Researcher: The target is Polymer-forming cytoskeletal protein: MNTIIINGQRFNTSGNNISVTNNQVIVDGKVVQGNLSGIVEVKFEGDLASLKCNGSATVNGNVFGSVNAGGSVDCGDVGKNIDAGGSVTCGFVGGNIDAGGSVRYKK

The starting nanobody, numbered sequentially along its chain, is: EVQLVESGGGLVKPGGSLRLSCAASGFTFSIYFMFWFRQAPGKEREFVSAISRSGYGKYADSVKGRFTISRDNAKNSLYLQMNSLRAEDTAVYYCVTFLNEGGKNGYYWGQGTLVTVSS

Predicted complex (target, then binder):
Amino acid sequence: MNTIIINGQRFNTSGNNISVTNNQVIVDGKVVQGNLSGIVEVKFEGDLASLKCNGSATVNGNVFGSVNAGGSVDCGDVGKNIDAGGSVTCGFVGGNIDAGGSVRYKK
Amino acid sequence: EVQLVESGGGLVKPGGSLRLSCAASGFTFSIYFMFWFRQAPGKEREFVSAISRSGYGKYADSVKGRFTISRDNAKNSLYLQMNSLRAEDTAVYYCVTFLNEGGKNGYYWGQGTLVTVSS
Repeated sequence: MNTIIINGQRFNTSGNNISVTNNQVIVDGKVVQGNLSGIVEVKFEGDLASLKCNGSATVNGNVFGSVNAGGSVDCGDVGKNIDAGGSVTCGFVGGNIDAGGSVRYKK
Repeated sequence: EVQLVESGGGLVKPGGSLRLSCAASGFTFSIYFMFWFRQAPGKEREFVSAISRSGYGKYADSVKGRFTISRDNAKNSLYLQMNSLRAEDTAVYYCVTFLNEGGKNGYYWGQGTLVTVSS
């Protein structure tokens, strides 16, 4: 069970592929939350297959696939790529990191 | 040259067990996530299991509780212990990685090892 935190609100999900687009949260291709507004920041607790969001993302866990964020990324290990509009703080990344800001690796 | 060589496939009866191995070379094995995929006759390749560099495993729902992924970084080897095998587990099993190292980037696949589960 993963926890998605969007602008301070908690949502529990069993899904692994998370997308936050425009004003919606999509889990494994299904919209699970709509009508978001303002700046959207996303936190996850648990391990993910992938993450895509327009804002910043925090993952307390690993991502076996890729992370795509419009803002900054803070996460564990990533199996594929990170593409961030802002800064990245992460563990090891198997593919590429494309960051608009700085990149810092966790120990 | 990146090489992933699977072994341990064979014919087994339902309820039986097999252990697959994958010998890796040509890249820094210990730092990359490793994957098992399979392809049954007439079907698309499907995710079976993955393991992080530190040994944390993730599994497809169809194999949870029956399959165990592991790695030995000192031996550059990946393993899949398959228990309680079923006919639907019949497939060619592939060792897979995604890497970015020394001008090599993207997915790399082994040749596969055939597992047949039949009465």

Modeller: Every structure and every effect on binding here is computed by prediction, not measured.

Researcher: What does Y32S, in the binder's CDR1, do?

Modeller: Predicted affinity decreases, so the start remains the running best. Binder Y32 rests against target F92 and G94, and with serine there is no reliable model of the complex. A side chain that short probably cannot cover the same surface.

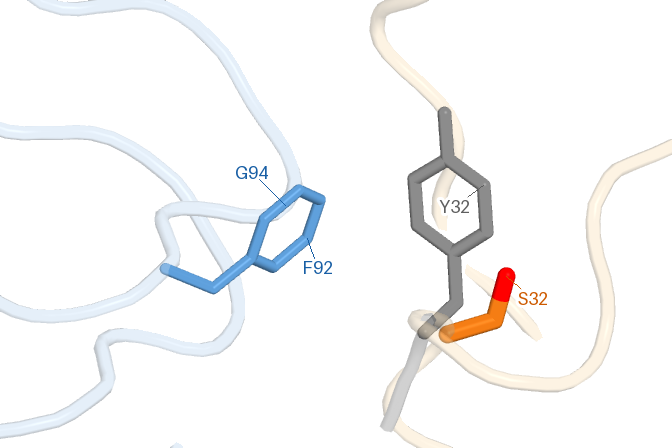
Y32S overlaid on the earlier pose by target F92 and G94, with the old side chain gray, the new one orange and target residues blue. Dashes in these pictures mark polar contacts in a single prediction; a bond that most other predictions lack is treated as absent in the text.

Researcher: And K58F+F98Y, in CDR2 and CDR3?

Modeller: Computed binding goes down. Binder K58 hydrogen-bonds to target N16 and touches F64, while binder F98 lies against target K80 and G95. The variant's placement is uncertain, and this pair alone cannot tell us which mutation is responsible.

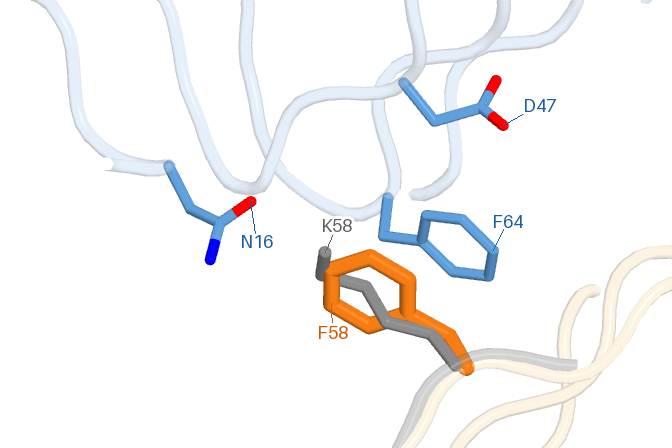
K58F superimposed on the earlier pose, near target N16, D47 and F64.

Researcher: How does Y32Q+R53M fare?

Modeller: It lowers predicted affinity. The binder gives up the ring that meets target F92 and G94, along with a CDR2 arginine that touches target F92 and forms a salt bridge with D77. Either loss could matter, and no dependable structure emerges to separate them.

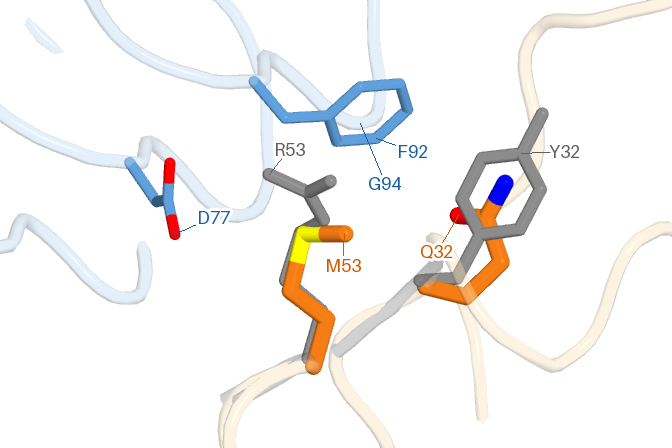
Y32Q+R53M laid over the earlier pose, with target D77, F92 and G94.

Researcher: What about Y56S, in CDR2?

Modeller: Predicted affinity increases, and this design becomes the running best. The tyrosine leans on target D47 and F64, whereas the serine hydrogen-bonds to D47. A small polar group may fit beside that carboxylate more comfortably than a bulky ring.

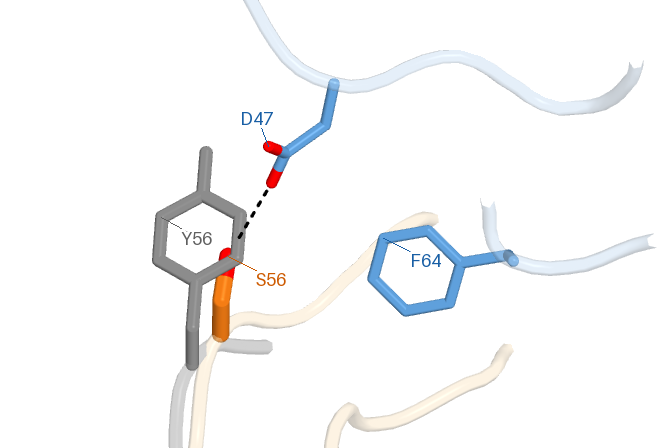
Y56S beside target D47 and F64.

Researcher: With S56 carried forward, what does the neighbouring G57M do?

Modeller: Computed binding stays about level, so the mutation is not kept. Glycine and methionine both only graze target F64. Binder S56 switches its hydrogen bond from target D47 to N62, and binder R53 loses its salt bridge to target D77, with little net effect.

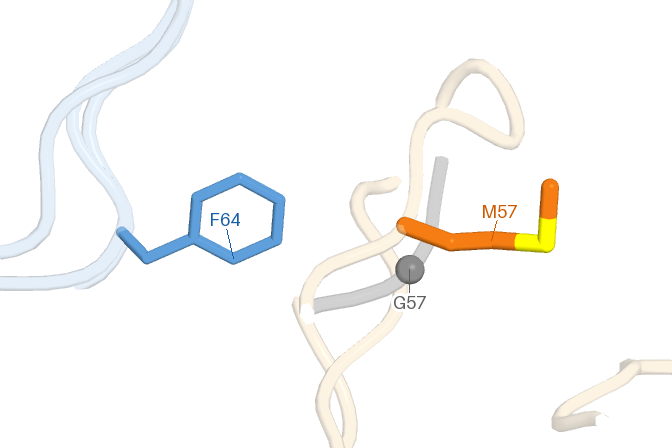
G57M next to target F64.

Researcher: What happens with R53I+S56E, both in CDR2?

Modeller: Predicted affinity decreases sharply, and the binder cannot be placed with confidence. Isoleucine removes the charge that pairs with target D77, while glutamate puts an acid where serine bonds to target D47. Repulsion there is plausible, though the two effects are not separated.

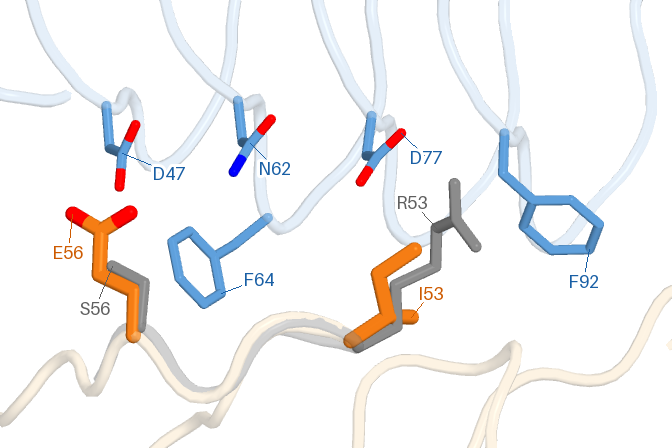
R53I+S56E overlaid on the earlier pose, with target D47, N62, F64, D77 and F92.

Researcher: And F33L, in CDR1?

Modeller: Computed binding goes down a long way. Binder F33 spans target F64, D77, V78 and G79, in the middle of the site. The leucine design has no trustworthy pose, but the result suggests that hydrophobicity is not enough and that the broad, flat ring matters.

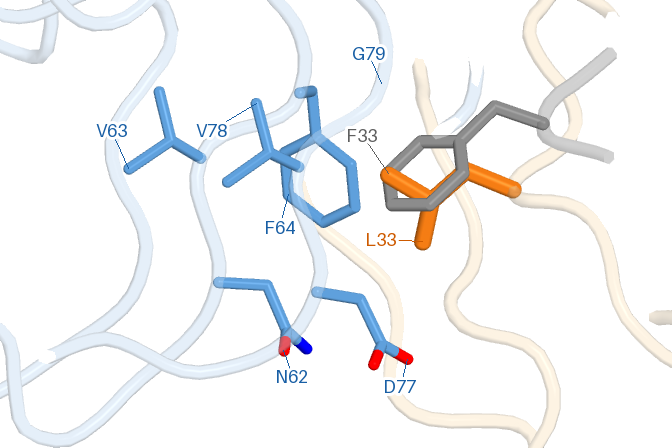
F33L among target N62, V63, F64, D77, V78 and G79.

Researcher: What does R53E do by itself?

Modeller: There is a large decrease in predicted affinity. The arginine lies along target F92 and pairs with D77, and glutamate reverses its charge. Two neighbouring acids would be expected to repel, although the variant's geometry is too uncertain to show it.

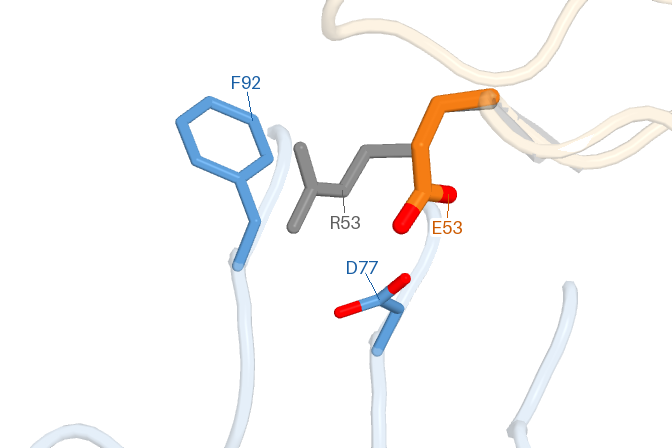
R53E superimposed on the earlier pose, by target D77 and F92.

Researcher: How about G57M+F98Y?

Modeller: Computed binding goes up, and both mutations join S56 in the running best. Binder Y98 retains the ring's contacts with target K80 and G95 and adds a hydrogen bond to N81, while binder M57 just brushes target F64. The binder loses R53's salt bridge and S56's bond to target D47, as it does with G57M alone. Since that single mutation is neutral, the added hydroxyl is the likely source of the gain.

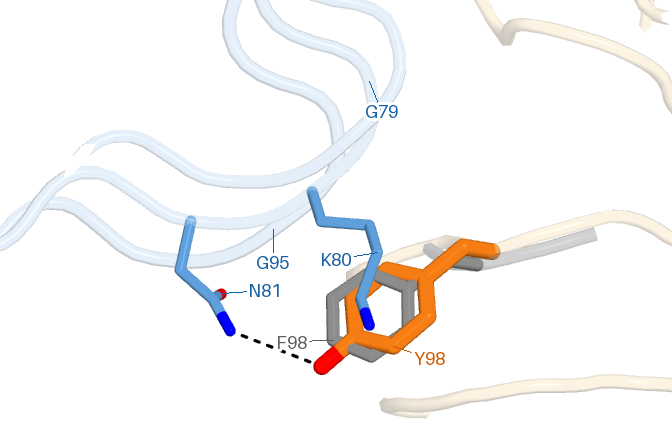
F98Y with target G79, K80, N81 and G95.

Researcher: From that design, what does M57F change?

Modeller: Predicted affinity hardly moves, so M57 stays. Phenylalanine, like methionine, makes only glancing contact with target F64. The salt bridge from binder R53 to target D77 returns without a clear benefit, suggesting that this pairing is not decisive.

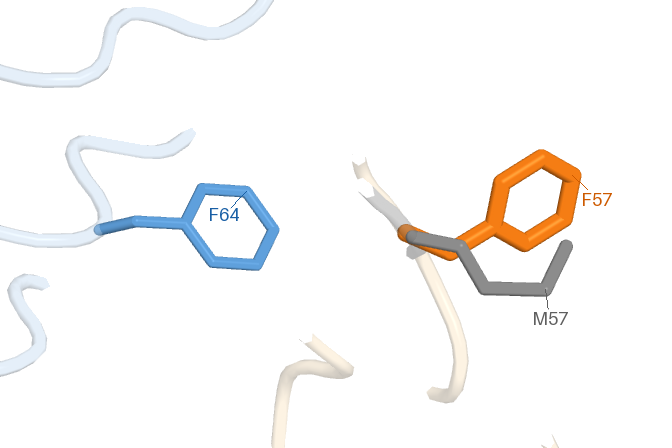
M57F near target F64.

Researcher: What comes of Y32K+Y98F?

Modeller: Computed binding drops steeply, leaving no credible pose. Binder position 98 loses the hydroxyl that bonds to target N81, and position 32 swaps the ring against target F92 and G94 for a flexible, charged chain. Both probably cost something, in unknown shares.

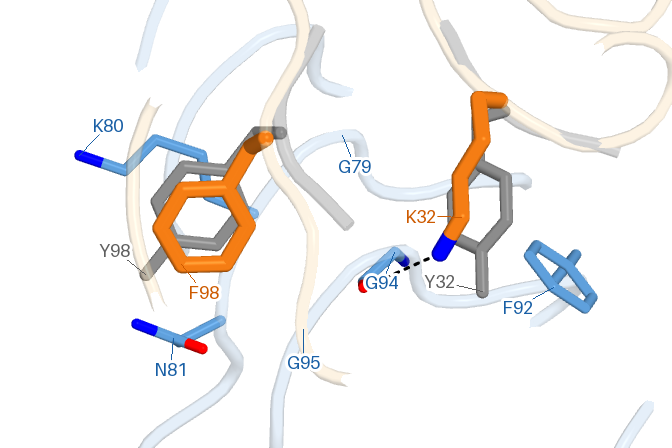
Y32K+Y98F with target G79, K80, N81, F92, G94 and G95.

Researcher: And Y98D alone?

Modeller: Predicted affinity decreases greatly. The new contacts cannot be modelled reliably, but aspartate is probably too short to replace a ring that covers target K80 and G95 and reaches N81. Offering a negative charge to the target's lysine does not appear to compensate.

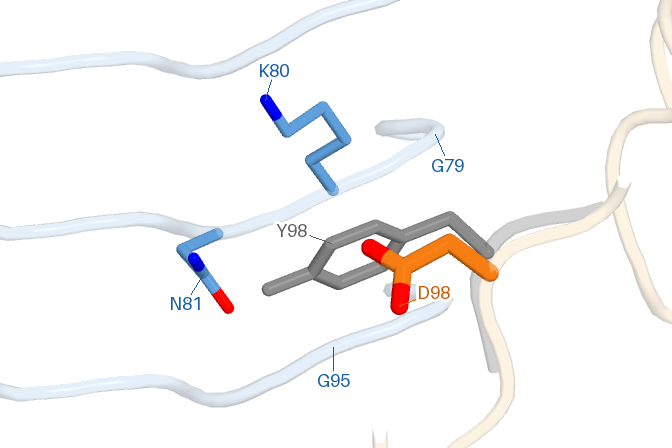
Y98D laid over the earlier pose, with target G79, K80, N81 and G95.

Researcher: Back in CDR2, what does K58Y do?

Modeller: Computed binding goes down. In the running best, binder K58 hydrogen-bonds to target N16 and the D47 backbone, and lies against D47, L48 and F64. Tyrosine keeps only the F64 contact. Binder S52 also loses its hold on target F64, although binder R53 regains its salt bridge. The rigid ring may fit awkwardly here.

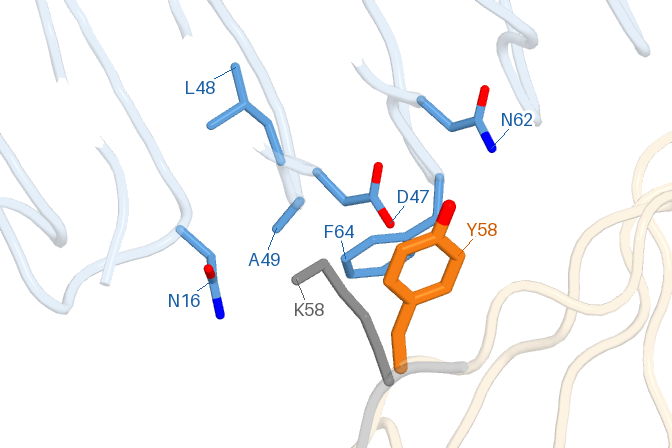
K58Y among target N16, D47, L48, A49, N62 and F64.

Researcher: How does Y98N compare with the running best?

Modeller: Its predicted affinity is far lower. Asparagine still touches target K80 but loses G95 and the hydrogen bond to N81, and binder K58 loses its bond to the target's D47 backbone. A polar group seems insufficient without the ring's reach and surface.

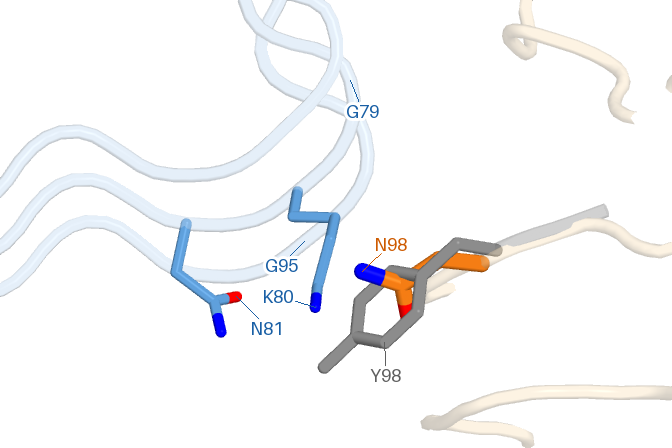
Y98N beside target G79, K80, N81 and G95.

Researcher: What about R53M+Y98E?

Modeller: Computed binding goes down heavily, and the binding geometry is unresolved. The binder loses the arginine lying on target D77 and F92, plus the tyrosine serving target K80, N81 and G95. This agrees with the other losses of the ring at binder position 98, but R53M may contribute too.

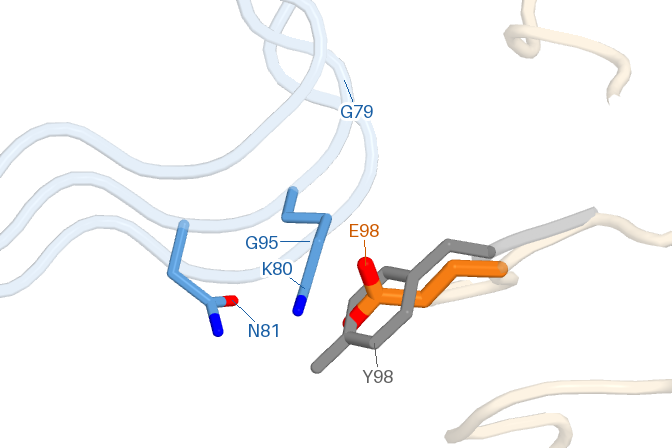
Y98E overlaid on the earlier pose, near target G79, K80, N81 and G95.

Researcher: Further along CDR3, what does Y107D do?

Modeller: Predicted affinity is essentially unchanged, and Y107 stays. The tyrosine both rests on target K80 and hydrogen-bonds to it, whereas aspartate scarcely reaches it. Elsewhere, binder F35 gains contact with target F64 and binder N105 bonds to target N96, which may offset the loss.

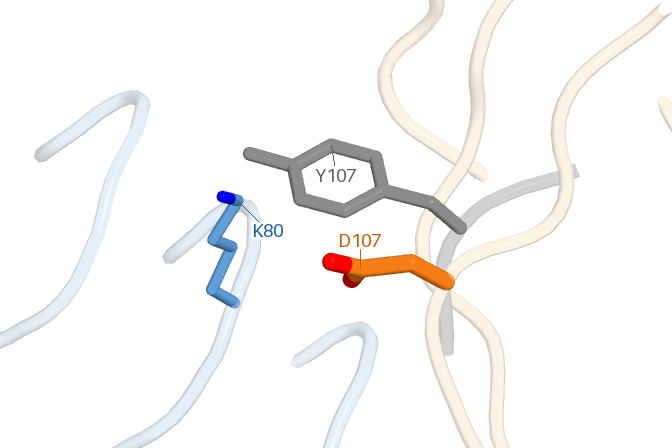
Y107D next to target K80.

Researcher: And K58L, in CDR2?

Modeller: Predicted affinity increases, making this the running best. Leucine gives up the lysine's hydrogen bonds to target N16 and D47 and settles against A49 and F64. A compact aliphatic side chain seems to suit that nonpolar patch better than a charged chain or an aromatic ring, perhaps by fitting closely without burying a charge.

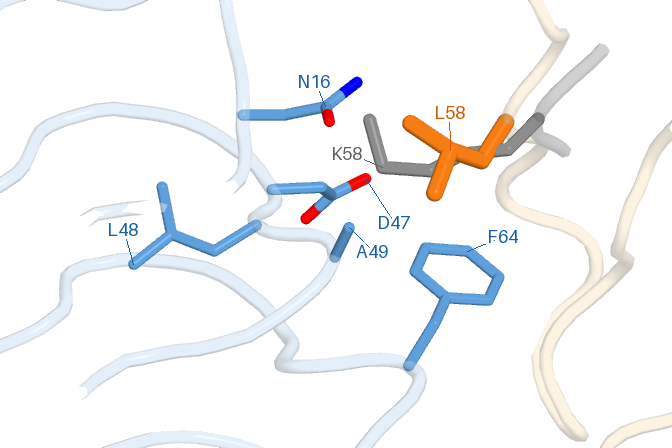
K58L among target N16, D47, L48, A49 and F64.

Researcher: Which design ranks highest overall?

Modeller: The one carrying Y56S+G57M+K58L+F98Y. Its computed binding is far above the start's, and its interface is predicted with moderate confidence. Its sequence is: EVQLVESGGGLVKPGGSLRLSCAASGFTFSIYFMFWFRQAPGKEREFVSAISRSGSMLYADSVKGRFTISRDNAKNSLYLQMNSLRAEDTAVYYCVTYLNEGGKNGYYWGQGTLVTVSS

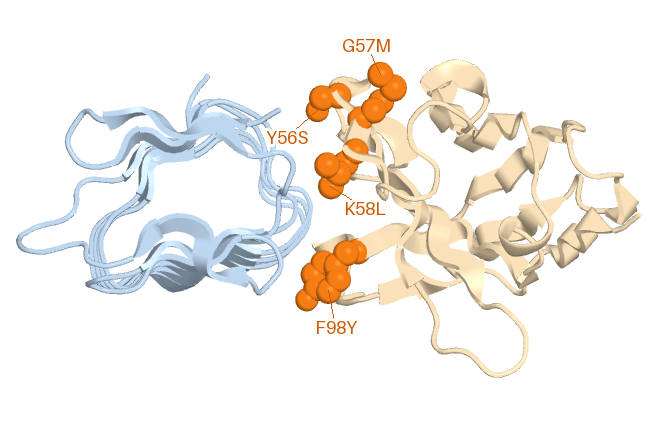
The whole final complex, with the target pale blue, the binder pale orange and the side chains of Y56S+G57M+K58L+F98Y as orange spheres.

Researcher: So what does this target want from a binder?

Modeller: The predictions favor covering its two phenylalanines at this site. Target F64 is surrounded by binder F33, F35, A50, S52 and L58, with a ring preferred at 33 and leucine preferred to lysine or tyrosine at 58. Target F92 meets binder I31, Y32 and R53, and every design replacing Y32 or R53 ranks lower, even though the arginine's salt bridge comes and goes.

In CDR3, they favor tyrosine at 98, with its ring on target K80 and G95 and a hydrogen bond to N81. Binder N100 bonds to the target's G94 backbone and to N96, though no design tests it. Small, polar serine suits binder position 56, where it ends up bonding to target N62, while binder positions 57 and 107 tolerate the replacements tried.

They disfavor shrinking the binder's aromatics at 32, 33 and 98, and placing an acid at 53, beside target D77. An acid at binder position 56, near target D47, is also suspect, but that evidence comes only from a paired mutation.